# A helical minibinder against a 4Fe-4S dicluster protein

The starting design was an 85-residue minibinder that laid its first two helices against a 4Fe-4S dicluster protein from Rikenellaceae. All structures and binding outcomes described here came from computation, and none was measured.

Target sequence, possibly one domain of the protein: MVKFGFTTRKDSMIMLDKADLSLRRTLISEYPEYQLCINCGACSAVCTAAQLTSFNIREVKLNIDRGQTVSLKNEIAKCMICGKCEMICPKNVSNRKIVLLINKHLQEQHG

Starting binder sequence: SYELDFMIEKMIITTKMFLKAKDKKAIIMYDAFKLMIDEMELLIKRMEKEGKDHKKLRKYKKNFRYFKRQAKKMEKIVKIIKQNQ

Computed backbone of the complex, before any changes:
Amino acid sequence: MVKFGFTTRKDSMIMLDKADLSLRRTLISEYPEYQLCINCGACSAVCTAAQLTSFNIREVKLNIDRGQTVSLKNEIAKCMICGKCEMICPKNVSNRKIVLLINKHLQEQHG
Amino acid sequence: SYELDFMIEKMIITTKMFLKAKDKKAIIMYDAFKLMIDEMELLIKRMEKEGKDHKKLRKYKKNFRYFKRQAKKMEKIVKIIKQNQ
């Protein structure tokens, strides 16, 4: 019964928890409000980039929470960092700040 | 600064995309671009308070004036689009 609705393979769980959760920890350390997100999707609904591309900021954050960051650089490149989503966020979470921090962290790893 | 360099990159991309945008897409890009202008202004003012990197500050202010001119051009086009709705 414990396995219902879950991936139960040990290797799948290890992949999800591996080094990619370090980004989540870094984001929370630098911007604690990251944890206030209730995953309501209001941000994605108003997002200009989502109307022009396949960008979905709610999905980006969910993938970070899952430790899945392989395509992250390409996805955040679609964000215009305009700040519209912060104006609608019921918890006043700044996705612009989050994207800036992600991009900064990714550049520090490469450079 | 890092934030200003990133903002400039995004604003350049947006001006290029706006040239190809039609109707509703042009309106929403313009609305987003105005917010980007406001943020860029805040970042430049923050850098002025620090009183460092005067050469970079001049460059950022030059870019900011360019983007403000682009916003005025976008506004004219958006007004025409809204009049035809």

On binder helix 1, Y2, E3, F6 and M7 covered a patch formed by target I81, L100, N103 and K104, while binder K10 hydrogen-bonded to the target backbone at A77 and C79. On helix 2, K25, I28 and M29 gathered around target L52. Further along, binder A32, L35 and M36 met target C82 and its neighbours, and binder E39 formed a salt bridge with target R96.

## The aromatic pair and the face of helix 2

The first trial changed the binder by Y2F/F6Y. Y2 had rested on target L100, N103 and K104, hydrogen-bonding to N103 and to the backbone of the other two, and F6 had touched target I81, L100 and N103. The predicted verdict was improved binding, and the variant became the current lead. F2 gave up the hydrogen bonds but extended its packing to target Q107, while Y6 kept the old contacts and bonded to N103. The hydroxyl may have been better placed at position 6, although neither mutation was tested alone.

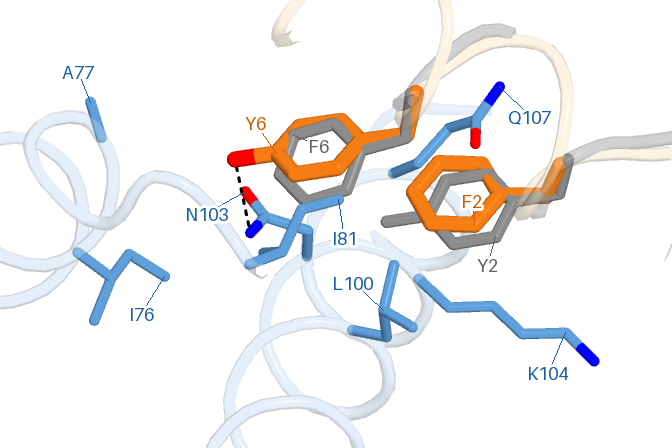
Y2F/F6Y, with old side chains in gray, new ones in orange, and target residues including I81, L100, N103 and Q107 in blue. Here and below, any dashes link polar atoms that lie close in one sampled model; the text follows the consensus of the predictions, so the two can differ.

I28L/L35F altered two residues on helix 2, where I28 touched target T48 and Q51, and L35 touched target K84 and M87. The pair made predicted binding no different and was set aside. L28 held only Q51, F35 added target C82, and salt bridges appeared from binder E3 and D31 to target R96 and K84, respectively. Position 35 apparently had room for a ring.

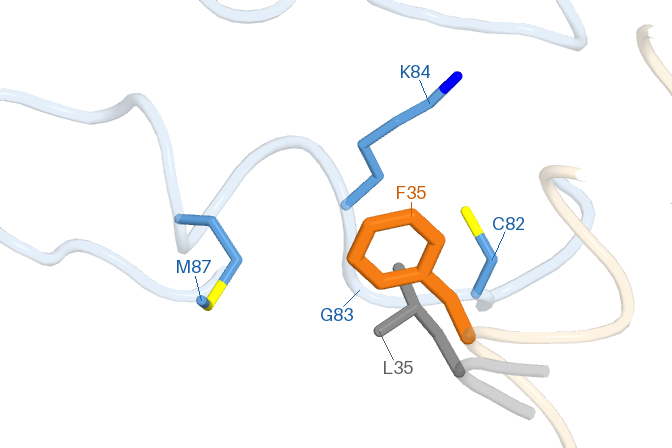
L35F beside target C82, G83, K84 and M87.

M29I replaced a methionine lying against target L52. The variant's computed affinity, set against the current lead, came out ahead, and the mutation was kept. I29 touched the same leucine, while binder T14 lost contact with target M80. The contacts did not explain the gain, though a branched, less flexible side chain may have paid less entropy to settle there.

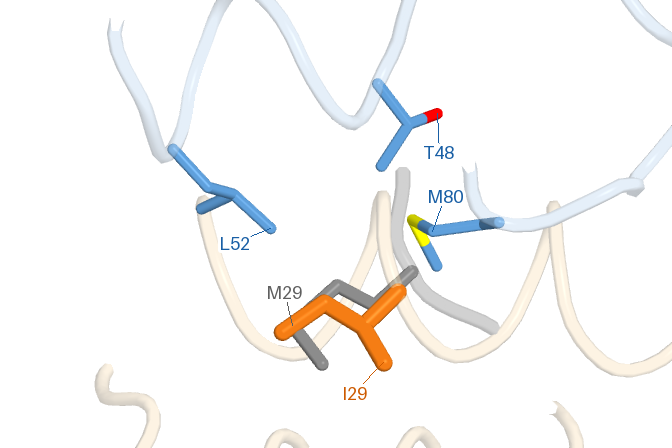
M29I with target T48, L52 and M80.

F2L/A32G shrank a residue on each contacting helix. F2 had covered target L100, N103, K104 and Q107, and A32 had nestled against target T48, M80 and C82. Versus the current lead, the variant was predicted to bind far more weakly. No reliable bound arrangement emerged, so new contacts could not be assigned. Losing the ring could have cost packing, and glycine could have loosened helix 2, but the effects were inseparable.

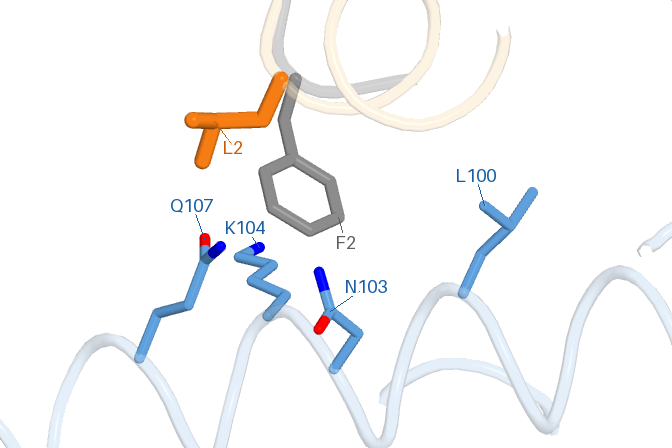
F2L with target L100, N103, K104 and Q107.

## The interface rim and helix 3

I28L/K62R paired a change at I28, then touching target T48, Q51 and L52, with one at a helix 3 lysine that had no stable target contact. Seemingly, the variant's modelled affinity was higher than that of the current lead, and both mutations were carried forward. L28 touched only Q51, and R62 found no steady partner, leaving the gain unexplained by contacts. Leucine and arginine both favor helices, so a steadier fold was possible, but I28L had brought no gain alongside L35F.

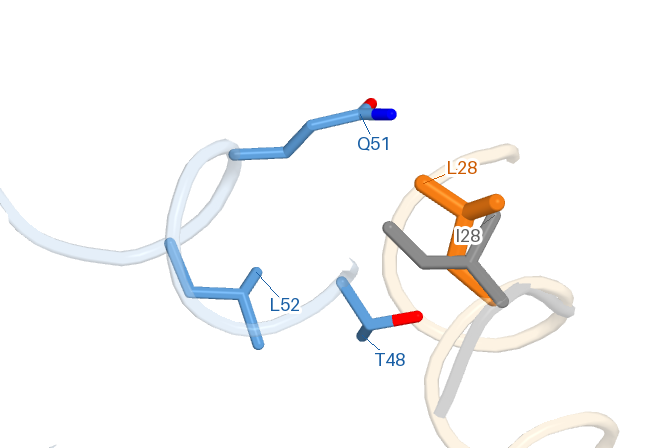
I28L beside target T48, Q51 and L52.

K72R changed another helix 3 lysine without a lasting hold on the target. The computed verdict was unchanged binding, and the current lead stood. R72 was equally unengaged, and preserving the charge probably left the interface undisturbed.

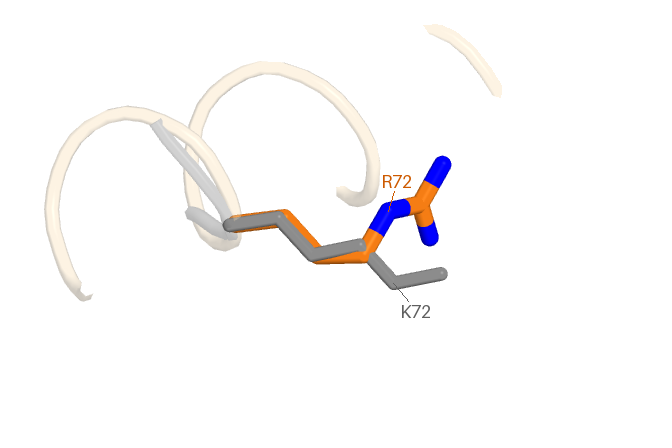
K72R, with no target residue near enough to draw.

## The L100 and L52 patches and the binder's outer surface

F2M/I29Q replaced the ring spanning target L100, N103, K104 and Q107, together with the isoleucine on target L52. It made predicted binding far weaker. M2 retained only K104, and binder Y6 lost its hydrogen bond to N103, while Q29 still touched L52. A flexible chain probably covered the patch poorly, and a polar amide may have been a poor partner for leucine; either could have caused the loss.

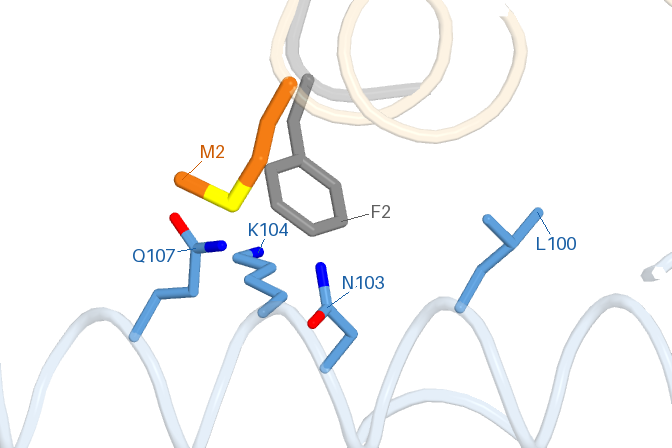
F2M with target L100, N103, K104 and Q107.

K55R/K72R exchanged two helix 3 lysines, neither in regular contact with the target. The variant's expected affinity came out even with the current lead, which was retained. Neither arginine engaged the target, which plausibly accounted for the result.

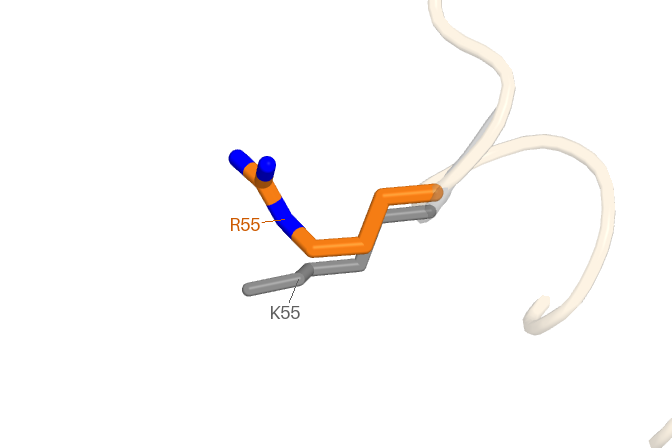
K55R, with no target residue within drawing distance.

F2W/Y6F revisited the aromatic pair. F2 had lain across target L100, N103, K104 and Q107, and Y6 against target I81, L100 and N103, with a hydrogen bond to the last. In the prediction, the variant bound far more weakly than the current lead. W2 gained target L101 but left N103 and Q107, and F6 kept its packing without the hydrogen bond. A new salt bridge from binder E3 to target K97 did not compensate. The bulkier ring, the missing hydroxyl or both may have been responsible.

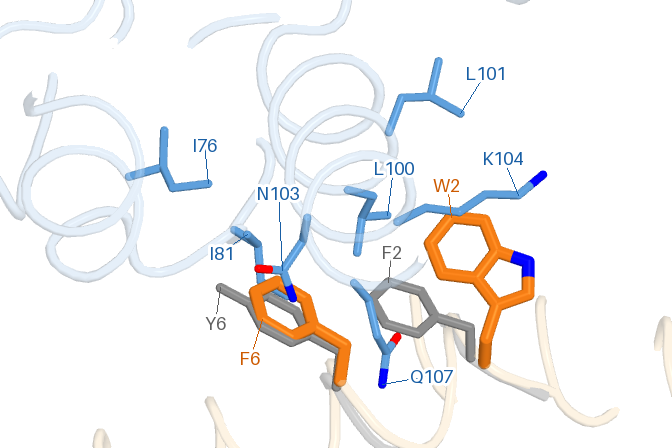
F2W/Y6F among target residues including I81, L100, L101, N103 and K104.

K25L removed the charge from a side chain leaning on target L52. The variant's computed affinity seemed the same as that of the current lead, and the lysine stayed. L25 still met L52, while binder A32 lost target T48 and binder L35 lost target C82. The hydrocarbon stem of lysine may already have supplied what packing this site needed.

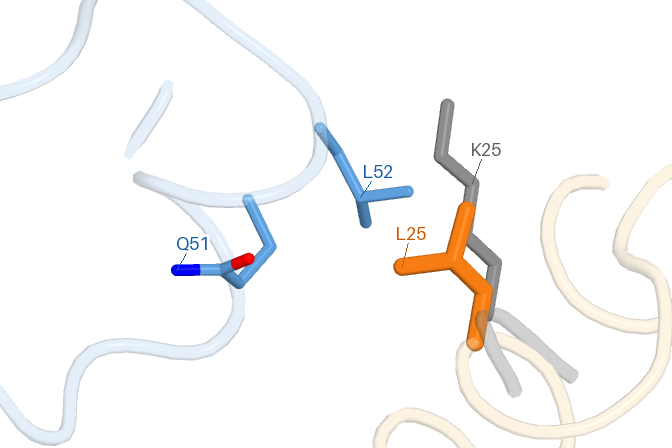
K25L beside target Q51 and L52.

F2Y/K20R restored a hydroxyl to the ring on target L100, N103, K104 and Q107, and changed a helix 1 lysine with no steady target partner. The modelled verdict was unchanged binding, and neither mutation was adopted. Y2 left Q107 and hydrogen-bonded to N103 and the K104 backbone, while binder Y6 lost its own bond to N103. R20 remained unengaged. The two tyrosines may have competed for one asparagine, so that the extra hydroxyl brought no net benefit.

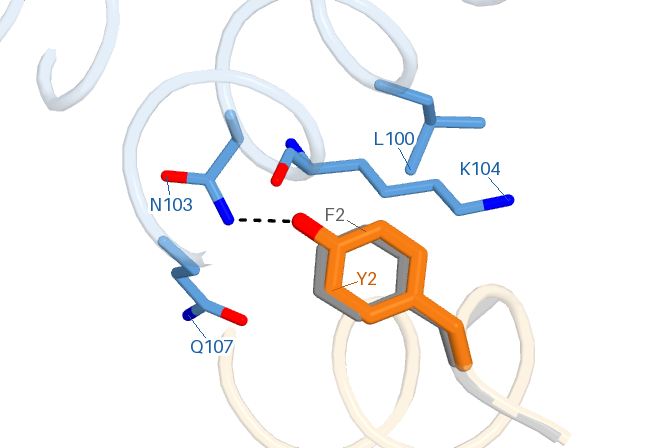
F2Y with target L100, N103, K104 and Q107.

E50S removed a negative charge from helix 2, at a residue without stable target contacts. It made predicted binding no different and was dropped. S50 also stayed clear of the target, suggesting that this charge mattered little to recognition.

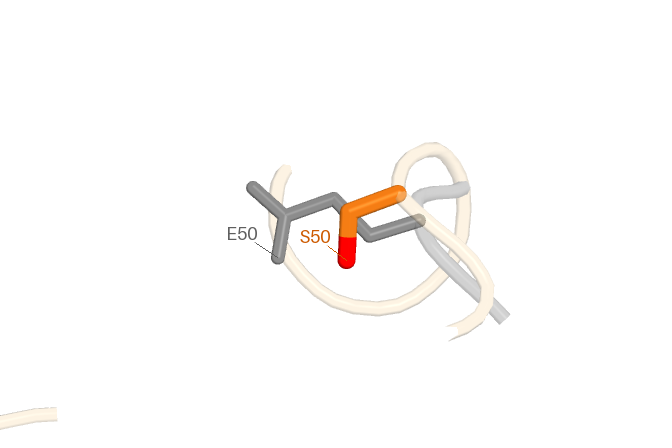
E50S, with no target residue close enough to show.

## The C82 loop and the edge of helix 1

A32L enlarged the alanine tucked against target T48 and C82. Set against the current lead, its predicted affinity came out far behind. L32 kept both contacts and reached target M80, as did binder K10 and M36, and binder E3 formed a salt bridge with target R96. Binder L35, however, lost target M87. The larger side chain probably wedged helix 2 out of its close fit, at a cost the added contacts could not repay.

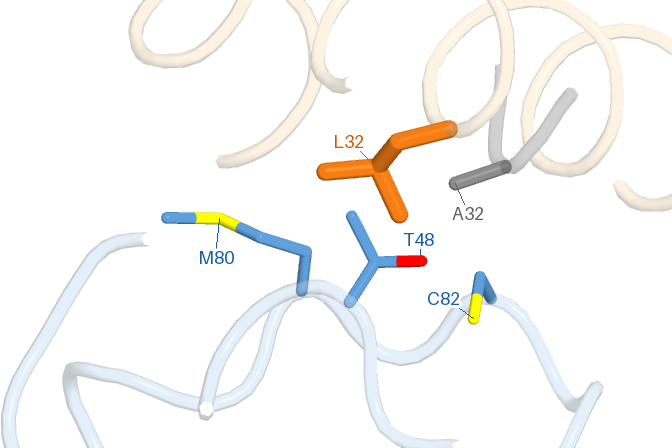
A32L against target T48, M80 and C82.

E3V replaced a glutamate that only grazed target L100. The variant and the current lead were expected to bind alike, so E3 remained. V3 settled against L100, but this peripheral contact apparently added little.

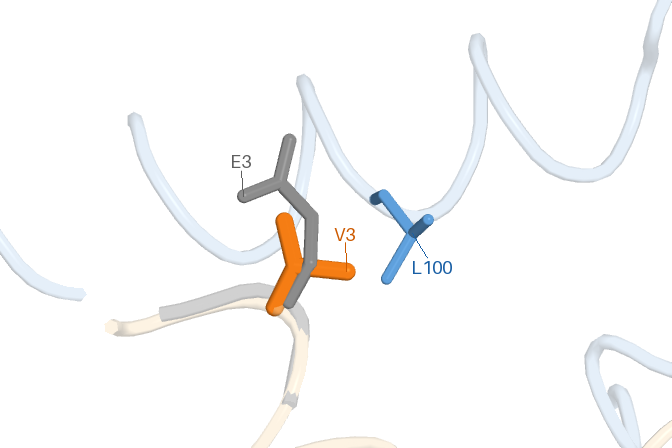
E3V next to target L100.

L35M changed the leucine resting on target C82, K84 and M87. Compared with that of the current lead, the variant's modelled affinity appeared lower. M35 kept C82 and K84 but lost M87, while binder E3 again paired with target R96. The M87 contact plausibly mattered, since the tolerated phenylalanine had preserved it and A32L had also broken it.

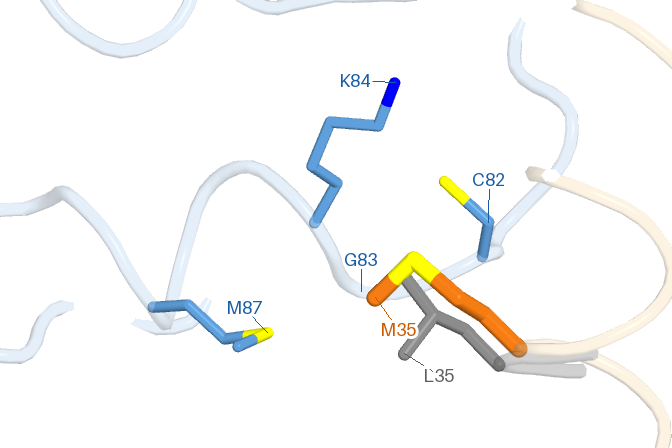
L35M beside target C82, G83, K84 and M87.

I29L/A32L placed leucines where I29 had touched target L52 and A32 had touched target T48 and C82. The predicted verdict was greatly reduced binding. L29 held L52, L32 met target M80 and C82 but not T48, and binder L35 again lost target M87. Since A32L alone had caused a large loss, it was the likely cause here, and the effect of I29L remained unknown.

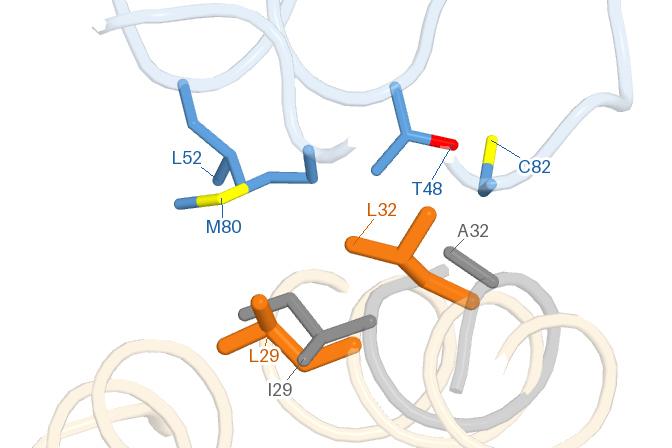
I29L/A32L with target T48, L52, M80 and C82.

## The interface as a whole

The best design carried Y2F/F6Y/I28L/M29I/K62R. It was predicted to bind far better than the starting design, with a confidently modelled interface.

Final binder sequence: SFELDYMIEKMIITTKMFLKAKDKKAILIYDAFKLMIDEMELLIKRMEKEGKDHKKLRKYKRNFRYFKRQAKKMEKIVKIIKQNQ

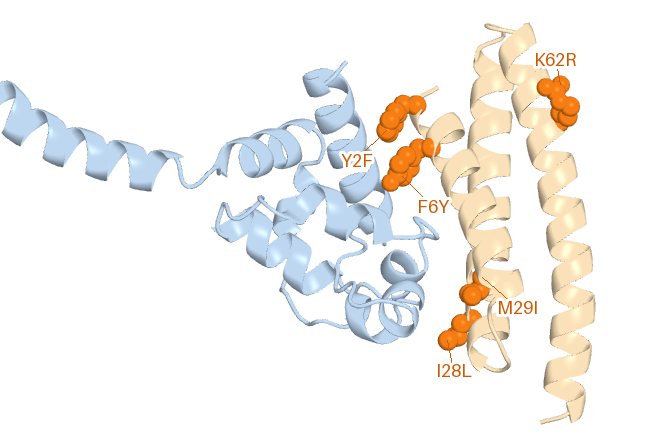
The final complex, with the target in pale blue, the binder in pale orange, and side chains that differ from the start as orange spheres.

On binder helix 1, the predictions favored phenylalanine or tyrosine at position 2 and tyrosine at position 6, covering target L100 and N103 with one hydroxyl bonded to the asparagine. On helix 2, they favored isoleucine at 29 against target L52, a small alanine at 32 against target C82, and leucine or phenylalanine at 35 reaching target M87. Leucine at 28 was favored only in company with arginine at 62. Binder K10's bonds to the target backbone and binder E39's salt bridge to target R96 persisted in the best design, though neither was tested by mutation.

The predictions argued most directly against leucine at 32 and methionine at 35. Leucine, methionine or tryptophan at 2, glutamine at 29 and glycine at 32 were also suspect, although each appeared only in a double mutation. Most changes away from the interface made no predicted difference, and extra contacts or salt bridges did not make up for a disturbed fit at the main hydrophobic patches.